The surface this binder covers is a largely hydrophobic patch of strands and loops, edged by a helix, on a putative thiamin/hydroxymethyl pyrimidine-binding YkoF domain protein from Petrotoga.

Target sequence: MLDGTNNETKKVCDFSCSMALYPLGTDDYVRIISDAIIKLRELKNIEITVGKMNTVVKGSKEDIFKAMNLITDEAQKRGSFALNITISNVCGLT

Starting minibinder, 64 residues: MSLFDRLMKIIQQVYGAAKRGDRARVDALLEEAEAAANVDDPEERMNARQYVRAAEQIARHYLN

A model of the two together, with the target as the first chain:
């Protein structure tokens, strides 16, 4: 059993995932992006920061990949899209 | 109109022009996107240039 005083068993850093969704072939891109963000907020174990030109999600590896699946699923329902993603494990990168 | 909205509209036009193979129009639109992204604020400029790169990638994907 590891000693609770020092934290050598401490976690891998949480992941940061910056996402920019580009709906294509539509003038309704603001609504598509907004709807996708609403769905992201339904996830319980992530921190979301919505910027003017991107959205940053922070959480465990499992949870950021769940967020990416959710975004791609929602975007695909609406049509063609491009999605730019930057993932980092240097805690707090955007 | 916000910089986001301006660049997204340019991206839509790049997408359409690239799909129909109009390379000259794509080139003109990419120049327009670069000009729009050349704003004074360094943070805003950095973010806007990511949109220019996205436009370039979309164009390359659809132009062959």

The target's strands supply Tyr22, Ala82 and Asn84, its loops Leu24 to Thr26 and Met53, and its helix Tyr29 and Ile33. The binder meets them with its first and third helices. All structures here are computed, and each effect on binding is a judgment drawn from the modelled interface, with nothing measured. Every mutant is made from, and compared with, the baseline, the best design so far.

What happens if Ile11, in the binder's first helix, is trimmed to Val? The result is a large predicted loss. Isoleucine rests against the target's Tyr22, whereas valine, one carbon smaller, loses that contact and only grazes Leu24, probably leaving a gap.

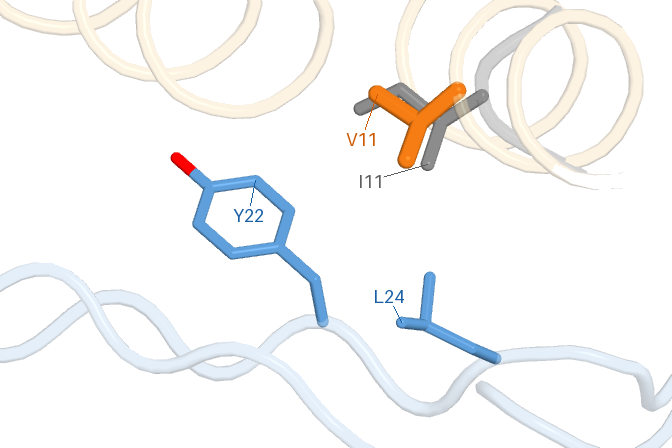
Ile11 to Val, with the old side chain gray, the new one orange, and the target's Tyr22 and Leu24 blue. Dashes in these pictures mark polar contacts in a single prediction; only those that persist from model to model count as bonds in the text.

How does Tyr51 to Pro fare in the third helix? It is predicted to be beneficial and becomes the baseline. Proline gives up a hydrogen bond to the backbone of the target's Met53 but still touches that residue and Tyr22. The binder's Leu3 and Phe4 now reach Met53 too, so the smaller ring may let the binder close around the methionine.

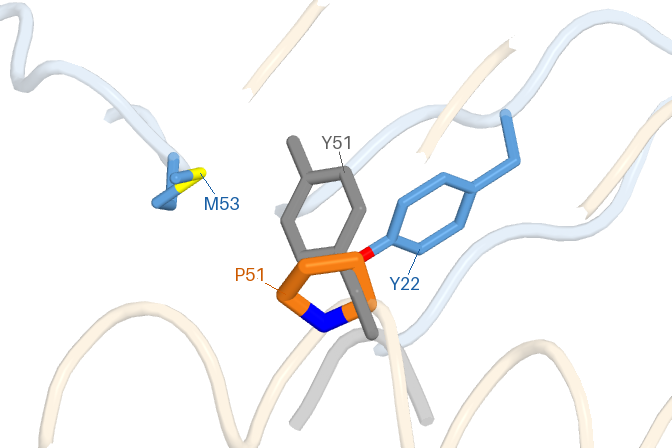
Tyr51 to Pro, beside the target's Tyr22 and Met53.

What of Leu3 to Phe with Lys9 to Arg, both in the first helix? Predicted binding is much weaker. Position 3 still meets the target's Met53 and position 9 still skims its Tyr29, so the contacts do not explain the loss.

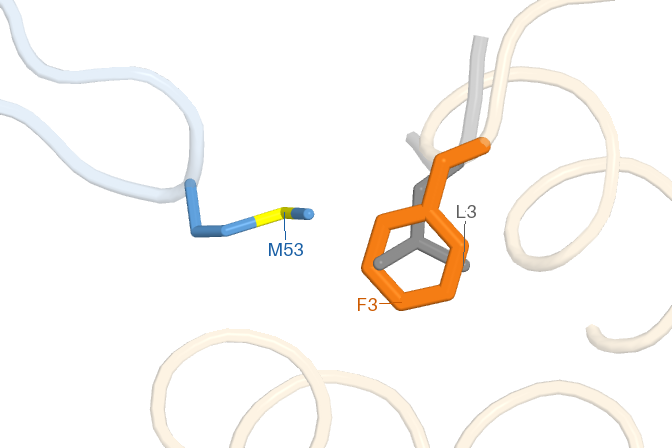
Leu3 to Phe, beside the target's Met53.

How does the calculation treat Ile11 to Ala? It strongly disfavors this mutant. Alanine loses the target's Tyr22 and finds no lasting contact in its place. As with valine, the side chain seems too short to cover the ring.

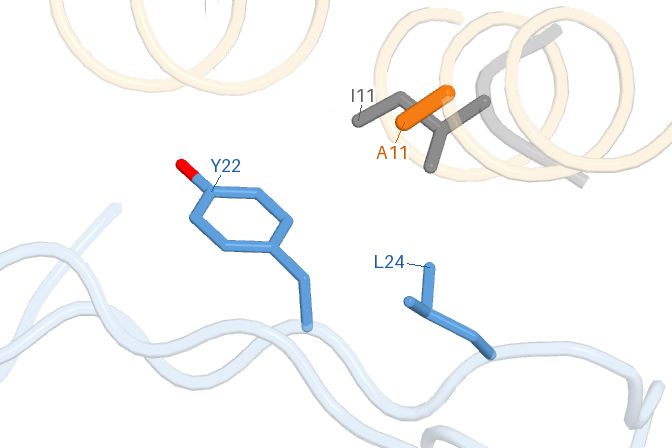
Ile11 to Ala, with the target's Tyr22 and Leu24.

What if Lys9 to Leu is paired with Gln50 to Met in the third helix? The mutant comes out behind in the prediction. Methionine keeps glutamine's contact with the target's Asn54 and adds Met53, while leucine loses lysine's faint touch on the target's Tyr29. Added contact is no guarantee of a gain, though neither substitution can be blamed alone.

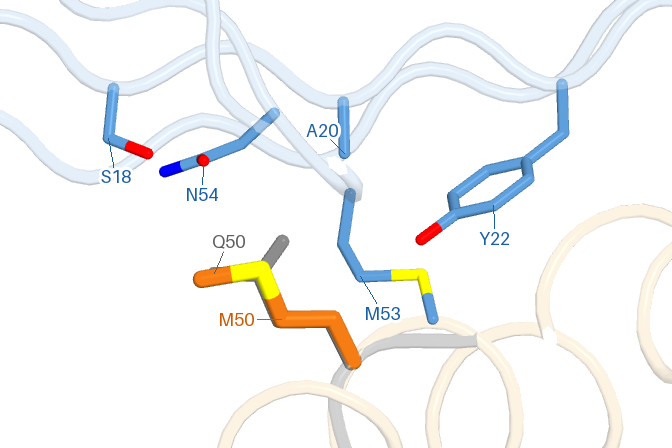
Gln50 to Met, with the target's Tyr22, Met53 and Asn54.

Does Pro51 to Met make a difference? It is predicted to be neutral, and proline stays. Both residues lie against the target's Tyr22 and Met53, suggesting that nonpolar side chains of quite different shapes can serve here.

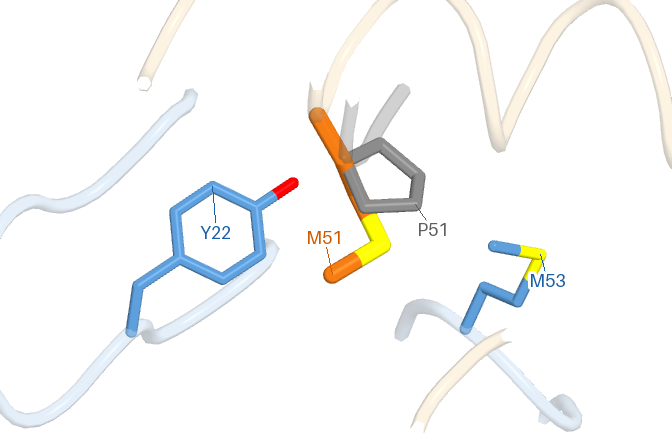
Pro51 to Met, near the target's Tyr22 and Met53.

What follows from Phe4 to Leu in the first helix? Predicted binding is weaker. Phenylalanine spans the target's Ile33 and Met53, but leucine reaches only Met53, and the binder's Leu3 loses that methionine. The longer, flat ring seems better able to bridge the two hydrophobic residues.

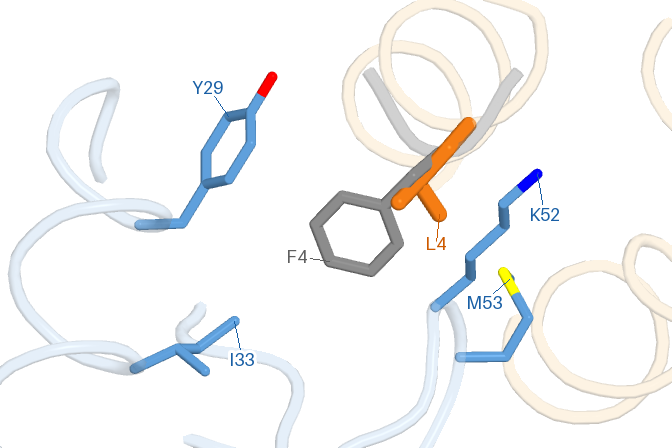
Phe4 to Leu, with the target's Tyr29, Ile33, Lys52 and Met53.

And Phe4 to Met together with the neighboring Asp5 to His? The pair is predicted to be strongly deleterious. Position 4 again loses the target's Ile33, and histidine merely brushes the target's Tyr29, where aspartate makes a hydrogen bond. Either loss could contribute.

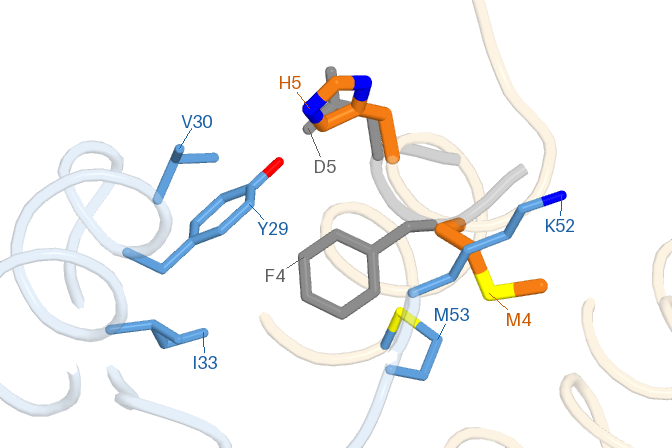
Phe4 to Met and Asp5 to His, with the target's Tyr29, Ile33 and Met53.

Where does Met8 to Leu, in the first helix, leave the design? Far behind in the prediction. Both side chains sit against the target's Tyr22 and Tyr29, so the contacts offer no explanation. Branched leucine may fit this baseline less comfortably than flexible methionine.

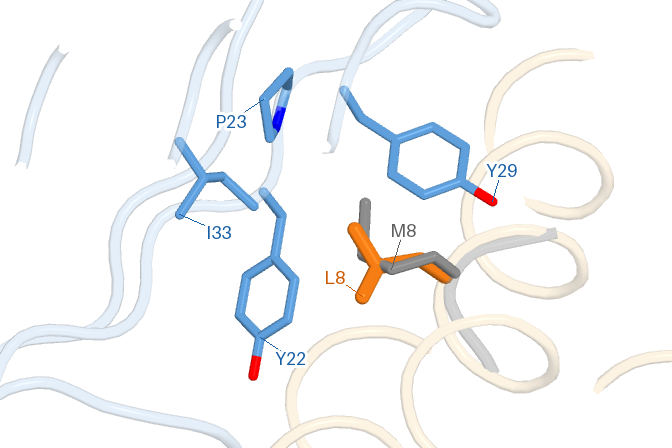
Met8 to Leu, with the target's Tyr22, Pro23, Tyr29 and Ile33.

What does Ile58 to Phe do in the third helix? Predicted binding is about the same, so isoleucine remains. The ring keeps the target's Ala82 and adds its Leu24. Other contacts form elsewhere, while the binder's Leu3 leaves the target's Met53. There appears to be room for bulk here, but little reward.

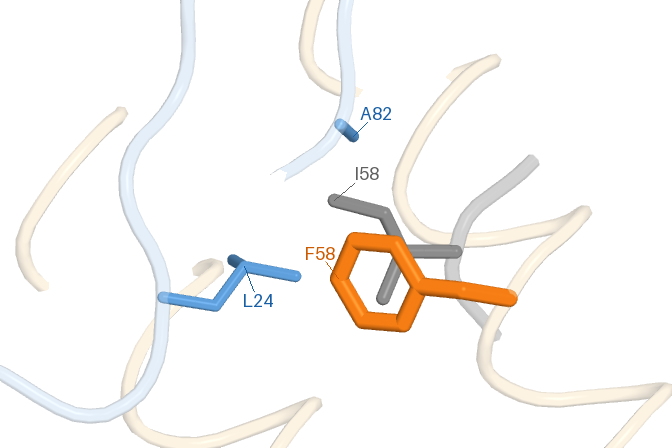
Ile58 to Phe, beside the target's Leu24 and Ala82.

How about Ile11 to Leu combined with Gln50 to Ser? This is a predicted gain, and both enter the baseline. Leucine touches the target's Leu24 as well as Tyr22. Serine trades contact with the target's Asn54 for hydrogen bonds to Tyr22 and Asn84, and its backbone also bonds to Asn84. Broader packing, a well-placed hydroxyl or both may outweigh the contacts lost by the binder's Leu3 and Ile58.

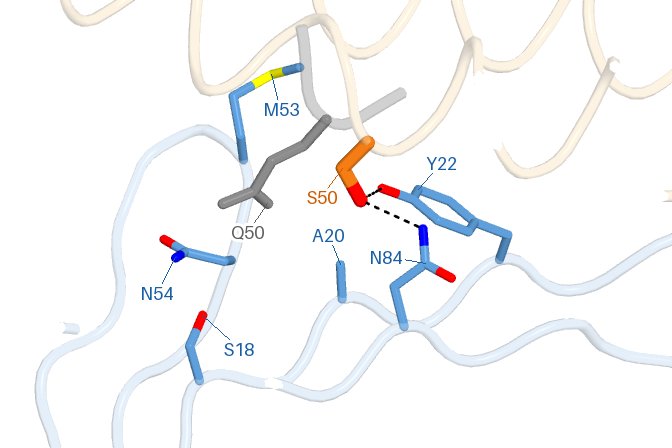
Gln50 to Ser, with the target's Tyr22, Asn54 and Asn84.

What is the effect of Tyr15 to Lys in the first helix? The calculation strongly disfavors it. Lysine retains contact with the target's Leu24 and a hydrogen bond to Ser80, but leaves Gly25, whose backbone also loses its bond to the binder's Gln12. The aromatic ring probably helps seat this loop.

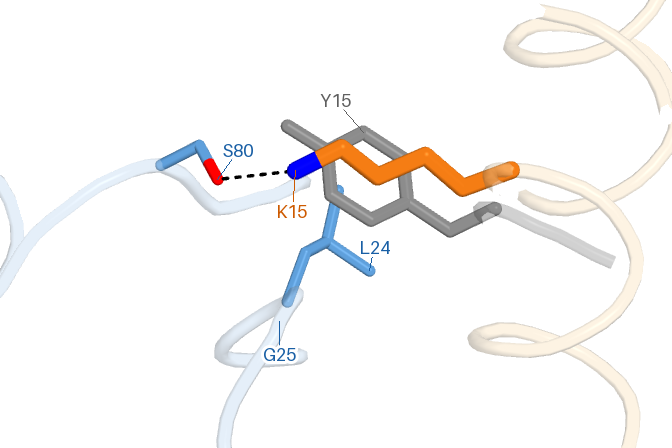
Tyr15 to Lys, with the target's Leu24, Gly25 and Ser80.

What happens when Phe4 to Glu accompanies Ser50 to Asn? A large predicted loss follows. Glutamate leaves the target's Ile33 and lies against Lys52 and Met53, bringing charge to a mostly greasy spot. Asparagine keeps the backbone bond to the target's Asn84 but loses both of serine's side-chain bonds. The two effects cannot be separated.

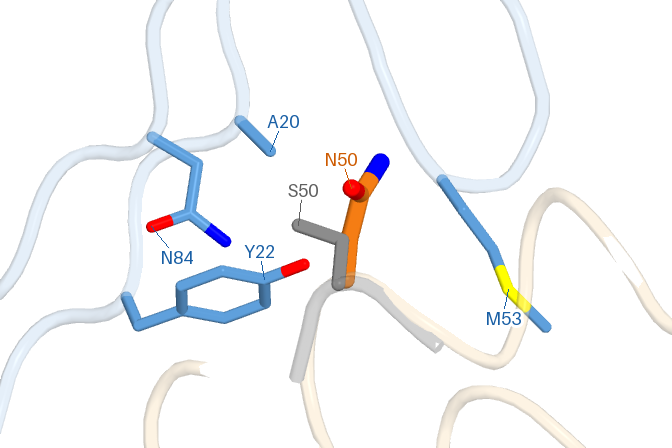
Ser50 to Asn, with the target's Ala20, Tyr22, Met53 and Asn84.

How does Ala54 to Val, in the binder's third helix, turn out? It comes out ahead in the prediction and joins the baseline. Valine keeps the target's Tyr22 and extends to Ala82, plausibly filling a small hydrophobic space. Meanwhile the binder's Gln12 gains contact with the target's Tyr29, and the binder's Tyr15 loses its hydrogen bond to the target's Ser80.

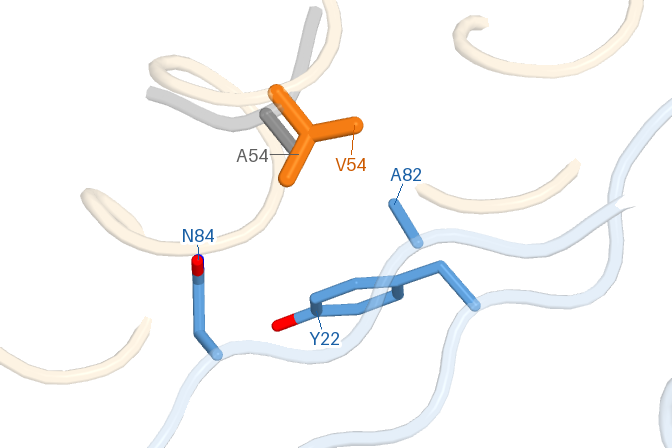
Ala54 to Val, with the target's Tyr22, Ala82 and Asn84.

What about Asn47 to Tyr in the same helix? The prediction is essentially unchanged, and the baseline stands. Asparagine touches the target's Met53, and tyrosine adds the adjacent Asn54, an extra contact that seems to count for little.

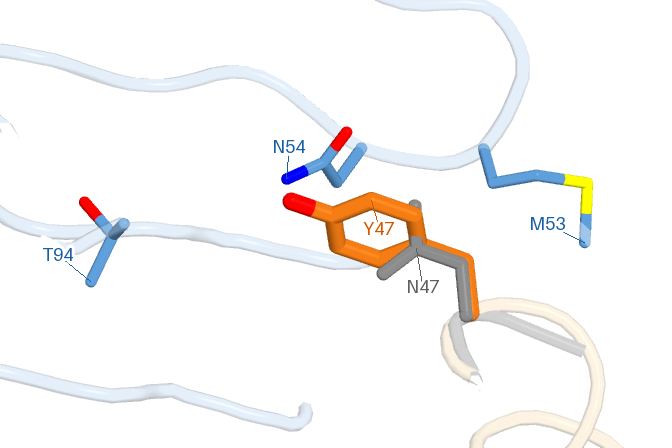
Asn47 to Tyr, with the target's Met53, Asn54 and Thr94.

What comes of Arg53 to Tyr, also in the binder's third helix? It is predicted to be neutral and is not kept. Neither side chain holds a lasting contact with the target, which probably explains the indifference.

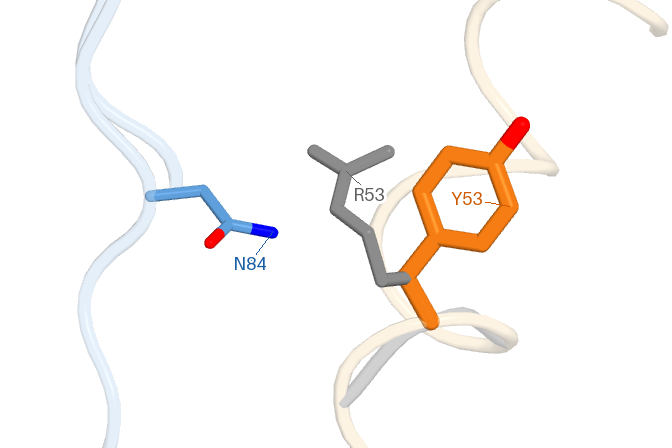
Arg53 to Tyr, with the target's Asn84.

How does the first helix take Gln12 to Arg? The mutant draws level in the prediction, and glutamine stays. Glutamine hydrogen-bonds to the target's backbone at Pro23, Gly25 and Thr26. Arginine bonds at Leu24 and Thr26 and adds a salt bridge to the target's Asp27, so one polar network apparently substitutes for another.

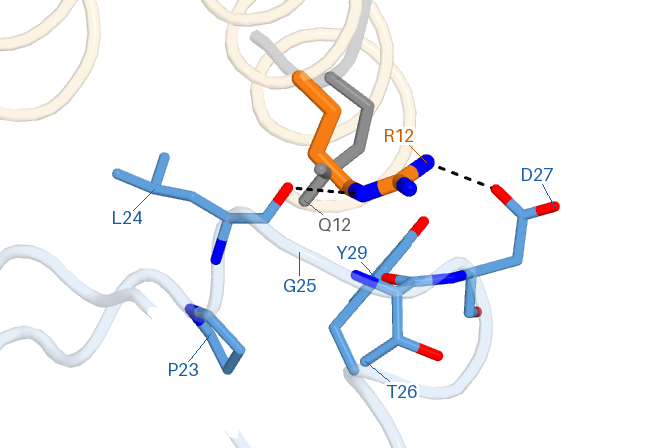
Gln12 to Arg, with the target's Pro23 through Asp27 and Tyr29.

What if Met8 to Leu returns, now with Ile58 to Val? The pair is predicted to be neutral and is not adopted. Leucine keeps the target's Tyr22 and Tyr29, valine loosens isoleucine's contact with its Leu24, and the binder's Asp5 and Lys9 gain contacts with Tyr29. Leucine's earlier penalty thus seems to depend on context, whether the altered baseline or the accompanying valine.

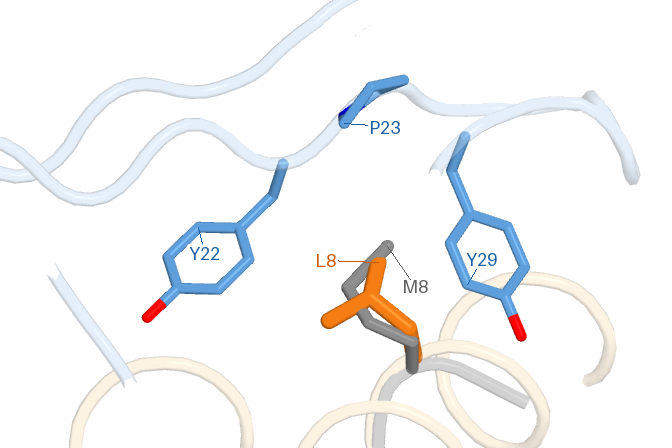
Met8 to Leu, with the target's Tyr22, Pro23 and Tyr29.

What does Leu11 to Glu bring? Predicted binding is much weaker. Glutamate still reaches the target's Tyr22 and Leu24, but burying a charge against them is probably costly. Contacts also shift elsewhere, with the binder's Gln12 and Pro51 losing the target's Tyr29 and Met53, respectively.

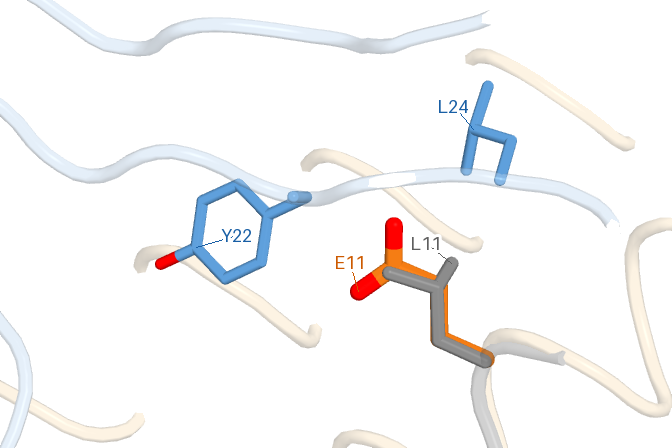
Leu11 to Glu, beside the target's Tyr22 and Leu24.

The best design carries Ile11 to Leu, Gln50 to Ser, Tyr51 to Pro and Ala54 to Val. It comes out far ahead of the start in the prediction, with a confidently modelled interface.

Final sequence: MSLFDRLMKILQQVYGAAKRGDRARVDALLEEAEAAANVDDPEERMNARSPVRVAEQIARHYLN

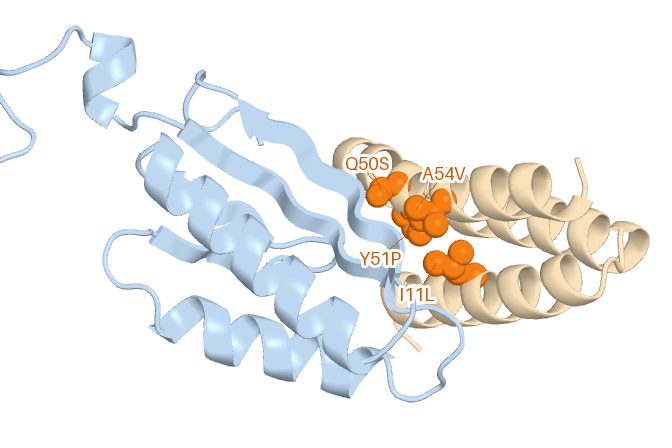
The final complex, with the target pale blue, the binder pale orange, and side chains that differ from the start as orange spheres.

The predictions favor a binder that surrounds the target's Tyr22 with fitted nonpolar side chains: Met at 8, Leu at 11, Pro or Met at 51, and Val at 54. They also favor two aromatics, Phe4 bridging the target's Ile33 and Met53, and Tyr15 covering its Leu24 and Gly25. Polar links come from the binder's Asp5 to the target's Tyr29, from Gln or Arg at 12 to the target's loop backbone, and from the binder's Ser50 to the target's Tyr22 and Asn84, although positions 5 and 50 are never tested alone.

Binder positions 47, 53 and 58 accept aromatic rings without predicted benefit. The calculations argue against shortening or charging position 11 and against giving up the rings at 4 and 15, and they make leucine at 8 a risk that depends on the rest of the design.